Mutating a nanobody against a CPCC domain protein

The starting design was a 121-residue nanobody that sat against a largely helical face of its target, a cysteine-rich CPCC domain-containing protein from Pseudomonadaceae. All structures here were generated by a model, and their effects on binding were predicted from those structures, not measured.

Target sequence: MLYTCPCCGHFSFADAPGSYEICPICFWEDDLLQLCFPDARGGANAVSLIEAQVNFVQWGACERRFRDQVRPPTIEDEKDERWFALWQRRADYPSLEEDHGGPLVAGEEACYWLRPTPGGR

Starting nanobody: QVQLQESGGGLVQPGGSLRLSCAASGRTFSDYVASWFRQAPGKEREFVATARFGSDFTFYADSVQGRFTVSRDNAKNTVYLQMNSLKPEDTAVYYCAITSEDRPIFNADYWGQGTQVTVSS

Predicted starting complex, target first:
Amino acid sequence: MLYTCPCCGHFSFADAPGSYEICPICFWEDDLLQLCFPDARGGANAVSLIEAQVNFVQWGACERRFRDQVRPPTIEDEKDERWFALWQRRADYPSLEEDHGGPLVAGEEACYWLRPTPGGR
Amino acid sequence: QVQLQESGGGLVQPGGSLRLSCAASGRTFSDYVASWFRQAPGKEREFVATARFGSDFTFYADSVQGRFTVSRDNAKNTVYLQMNSLKPEDTAVYYCAITSEDRPIFNADYWGQGTQVTVSS
Repeated sequence: MLYTCPCCGHFSFADAPGSYEICPICFWEDDLLQLCFPDARGGANAVSLIEAQVNFVQWGACERRFRDQVRPPTIEDEKDERWFALWQRRADYPSLEEDHGGPLVAGEEACYWLRPTPGGR
Repeated sequence: QVQLQESGGGLVQPGGSLRLSCAASGRTFSDYVASWFRQAPGKEREFVATARFGSDFTFYADSVQGRFTVSRDNAKNTVYLQMNSLKPEDTAVYYCAITSEDRPIFNADYWGQGTQVTVSS
């Protein structure tokens, strides 16, 4: 069973969120802090998750500088149908805006695409 | 001068299919990204799909994933959007856009004039 890369939406990680694995499709490193707080920069990845998701659309990688270190997804790379790029629905997830230093959620609860739409703040 | 011309729009019943074309002229786009956007009356323009000219990279908005397929013909410098299982909410003017490597995907360098797609019983 593979887990979803939050940057590109493909099942590319062998372990649950926070594994620090690097996605071979988009080069996103699986940093739980940046998953829980998608605007956070300077974790395992220099760019935030939201920035990485936009960059992937443009360059096929989480950052332009990594475009030659990744591979395009193929039909063998299964896309998670539940996943969506957060920038498409950002207003529905205001609770993800800021890290306040409290405990991080873990497991599936960290995955914004598995949460019910909150209906605003 | 780069020019983009969309074609293939029209009226179709729910569940039907259409194929849009975007022919680009004026230069080779081997490092460029071609995207489809759409705008329904009274709504903001939204991203639909993208394909990179020089690779097999594609990306889809969650609302069209599994129903729409973007493809390209490099010899004709043309990008296609195959739209299947059309729904009334797909009704919009569809725009083709070309984005250079160094620009954000949402600030494309070139835009077509649009082609109307209407899904109505």

Residues are numbered sequentially along each chain, without an antibody numbering scheme. The binder's F47, T50, F57, F59 and I105 gathered around target V57, while its F47, F59 and F106 met target W87. Binder V33, R52, S100 and R103 contacted target Q58. Binder E101 formed salt bridges with target R64 and R67, and binder D62 formed one with target R89. Each step mutated the template, meaning the best design up to that point.

The first step was F57T, in CDR2, and the resulting complex was predicted to be looser than the template's. The binder's phenylalanine had rested against target F56, V57 and G60. With threonine, no reliable binding arrangement emerged. A short, partly polar side chain probably could not cover this nonpolar patch as the flat ring had.

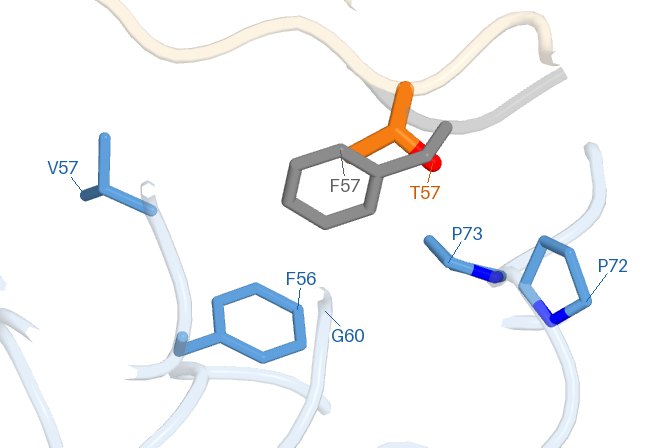
F57T is shown with target F56, V57, G60, P72 and P73, with the old side chain in gray, the new one in orange and target residues in blue, as in all the close-ups. These views use one predicted model apiece and draw its polar contacts as dashes; the description keeps to bonds found in a majority of the models.

The F106A variant, mutated in CDR3, was expected to lose a great deal of affinity. The ring had lain against target V54 and W87, and without it the binder could not be placed with confidence. Alanine keeps only a methyl group, so it plausibly left a gap between those hydrophobic residues.

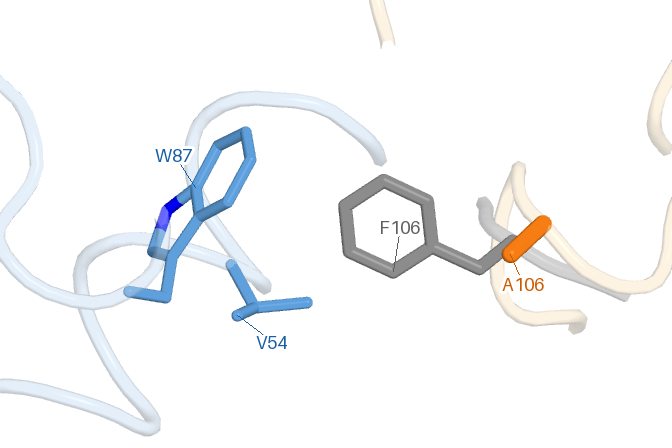
F106A is laid onto the earlier design's pose, beside target V54 and W87.

With F59V, in CDR2, the modelled grip on the target loosened. The binder's F59 had spanned target F56, V57, W83 and W87, whereas the variant's position was uncertain. Valine is also hydrophobic, which suggests that this largely aromatic patch needed the reach and shape of a ring as well.

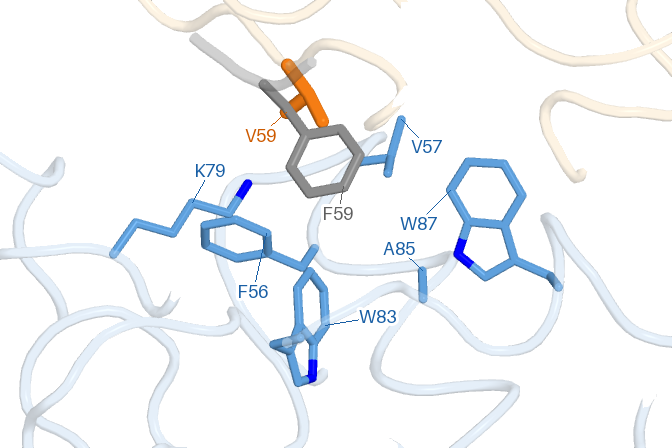
F59V is shown with target F56, V57, K79, W83, A85 and W87.

When N107D was made in CDR3, binding was predicted to be better, and this variant became the template. Neither asparagine nor aspartate kept in contact with the target, although the binder's nearby I105 now touched target Q58. The loop may have settled differently, but the contacts offered no direct explanation.

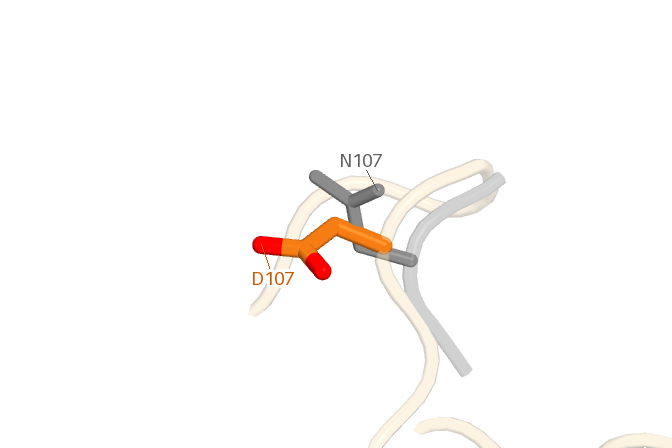
N107D is shown with no target residue close enough to be drawn.

Introducing S100D into CDR3 weakened the computed binding. The serine's backbone had hydrogen-bonded to target Q58, which the aspartate only grazed. Binder E101 also lost its salt bridge to target R67, while binder D102 gained one to R64. A side chain can matter even where the backbone makes the bond, and this larger one probably shifted the loop.

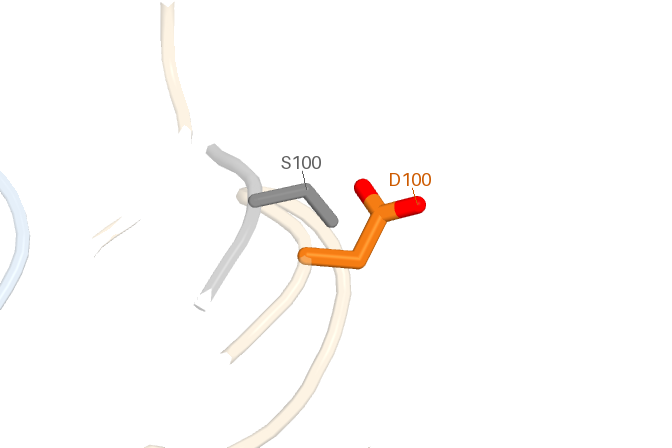
S100D is shown with no target residue near enough to appear.

The complex bearing R52Y, in CDR2, was predicted to be far looser than the template's. The arginine had donated a hydrogen bond to the backbone of target Q58 and leaned against target W59. Tyrosine gave no dependable pose. Its rigid ring likely could not reproduce the way a long, flexible arginine reaches a backbone carbonyl.

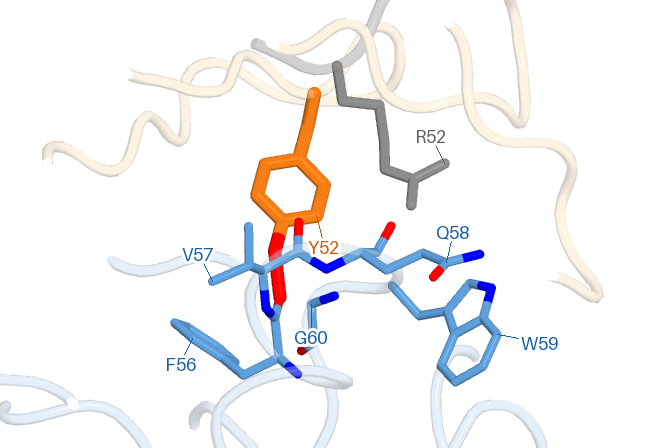
R52Y is shown with target F56, V57, Q58, W59 and G60.

The E101N variant, mutated in CDR3, was expected to lose affinity. The glutamate had paired with target R64 and R67, and its backbone had hydrogen-bonded to target W59. Asparagine merely brushed W59 and R67. A neutral amide cannot form salt bridges, the likely cost beside these arginines.

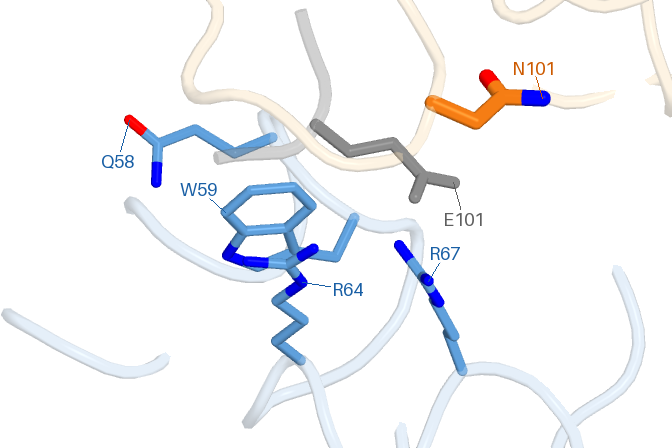
E101N is shown with target Q58, W59, R64 and R67.

With V33A/F59M/F106Y, the modelled grip loosened sharply. In the template, the binder's V33 in CDR1 had touched target Q58, its F59 had covered the patch around target V57, and its F106 had met target W87. The variant found no convincing placement. Losing one ring and adding a hydroxyl to another could both disturb hydrophobic packing, but the step could not apportion blame among the mutations.

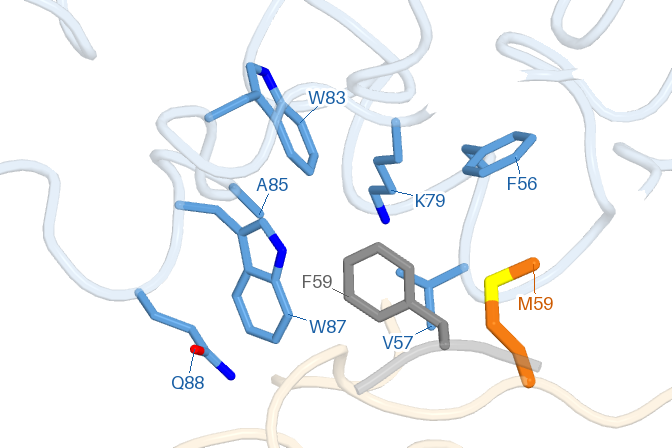
F59M, one of this step's mutations, is shown with target F56, V57, K79, W83, A85, W87 and Q88.

When S100L was made, binding was predicted to be poorer. Leucine lost the serine's backbone bond to target Q58 and made no lasting contact of its own. Binder F47 left target V57, binder E101 lost its backbone bond to target W59, and binder D102 again paired with target R64. Since an acidic and a nonpolar replacement had both fared worse, size seemed the shared problem.

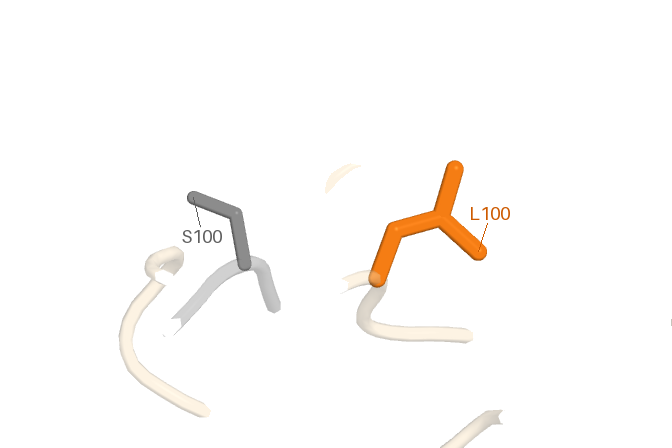
S100L is shown with no target residue within drawing range.

Introducing E101Q weakened the computed binding. Glutamine kept the backbone bond to target W59 and rested against that residue, but the salt bridges to R64 and R67 disappeared, as did the bond from binder S100 to target Q58. Binder D102 took up R64, apparently without compensating. Glutamine is nearly the shape of glutamate, so this result pointed to the importance of the charge.

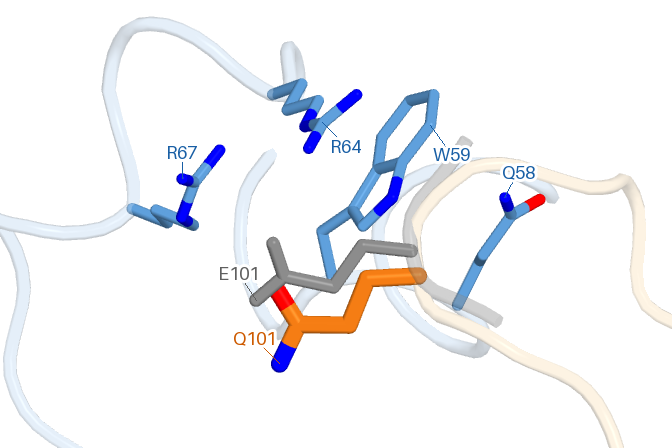
E101Q is shown with target Q58, W59, R64 and R67.

The complex bearing E101D was predicted to be tighter, and it became the template, with N107D retained. Aspartate preserved the salt bridges to target R64 and R67 and the backbone bond to target W59. It added a side-chain hydrogen bond to W59 and a backbone bond to R64. The shorter acid seemed to fit more snugly, and since the similarly sized asparagine had done worse, shortness evidently helped only together with charge.

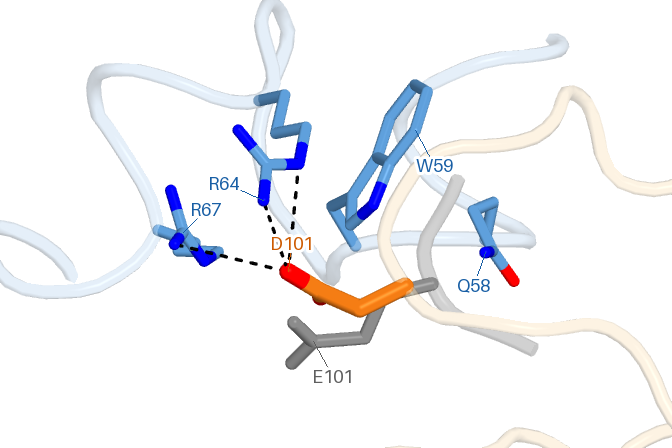
E101D is shown with target Q58, W59, R64 and R67.

The S100Y variant was expected to lose much of its affinity. The backbone bond to target Q58 vanished, and tyrosine found no stable partner. Binder D101 lost its hydrogen bonds to target W59 and its salt bridge to R64, which binder D102 picked up. The binder's R52 also came close to target R67, putting like charges together. The bulkiest replacement tried here did the most harm, consistent with crowding that displaced the loop.

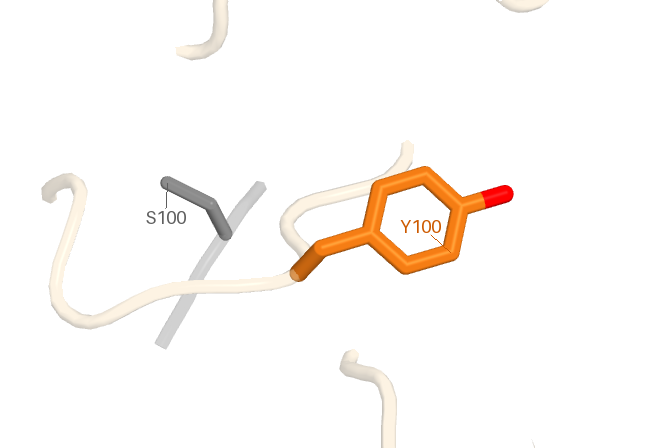
S100Y is shown with the old binder laid onto the new pose and no target residue close enough to be drawn.

With F57V/D101V/F106L, the modelled grip loosened greatly. The binder gave up its ring against target F56, V57 and G60, its acid beside target R64 and R67, and its ring against target V54 and W87. No trustworthy pose remained. Earlier steps made each loss a plausible cause, though their shares could not be separated.

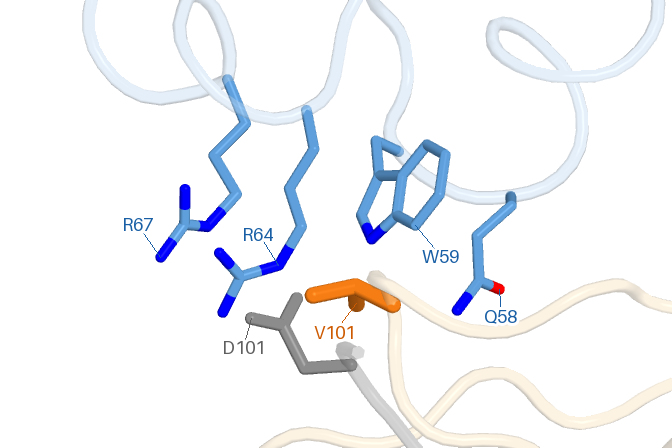
D101V, one of this step's mutations, is laid onto the earlier design's pose beside target Q58, W59, R64 and R67.

When D102S was made in CDR3, binding was predicted to be much poorer. The aspartate had only skimmed target W59 and R64, and the serine only skimmed Q58. Binder D101 lost its backbone bond to R64, but these small changes hardly explained so large an effect. Perhaps D102 shaped the loop or supplied useful negative charge near the arginines.

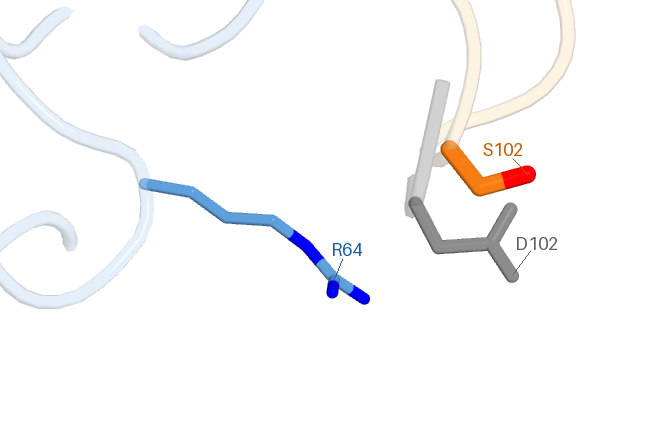
D102S is shown with target R64.

Introducing D31N/V33A/A108P improved the computed binding, and all three mutations were kept. Binder positions 31, in CDR1, and 108, in CDR3, had no persistent target contact before or after. Alanine at 33 made only faint contact with target Q58, where valine had sat against it. Binder R52 gained a further hydrogen bond to Q58, while binder T50 left target V57. The alanine may have made room and the proline may have stiffened CDR3, but no mutation could be credited alone. V33A had also appeared in a much weaker variant, a reminder that a combination's result says little about each member.

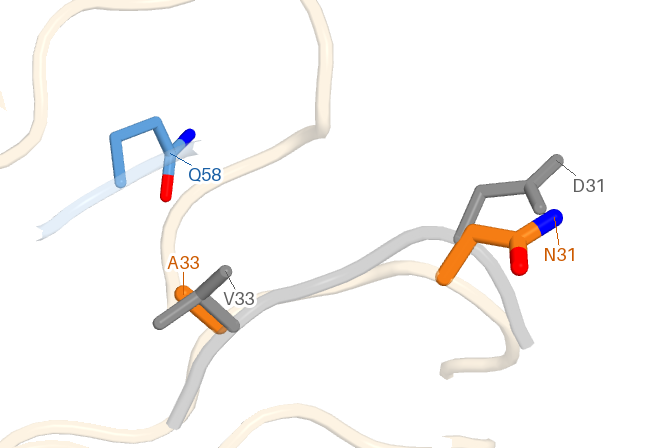
V33A and D31N are shown with target Q58.

That variant was the best design overall. It carried D31N/V33A/E101D/N107D/A108P, had a confidently modelled interface, and was predicted to bind far better than the start.

Final nanobody: QVQLQESGGGLVQPGGSLRLSCAASGRTFSNYAASWFRQAPGKEREFVATARFGSDFTFYADSVQGRFTVSRDNAKNTVYLQMNSLKPEDTAVYYCAITSDDRPIFDPDYWGQGTQVTVSS

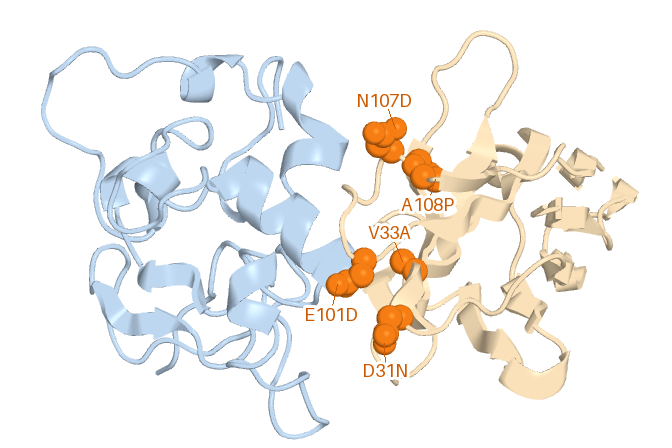
The whole final complex is shown with the target in pale blue, the binder in pale orange and the side chains that differ from the start as orange spheres.

For this target, the predictions favored phenylalanines at binder positions 57, 59 and 106, covering the hydrophobic surface of target V54, F56, V57, G60 and W87. They favored arginine at binder 52 to hydrogen-bond with target Q58, and a small serine at binder 100 beside the same residue. Facing target W59, R64 and R67, they favored an acid at binder 101, preferably aspartate, with another aspartate at 102. Binder F47, D62, R103 and I105 also contributed contacts but were never varied. The changes to avoid, by these predictions, were shrinking the aromatic side chains, replacing R52 with a ring, enlarging position 100, and removing the negative charge at 101 or 102.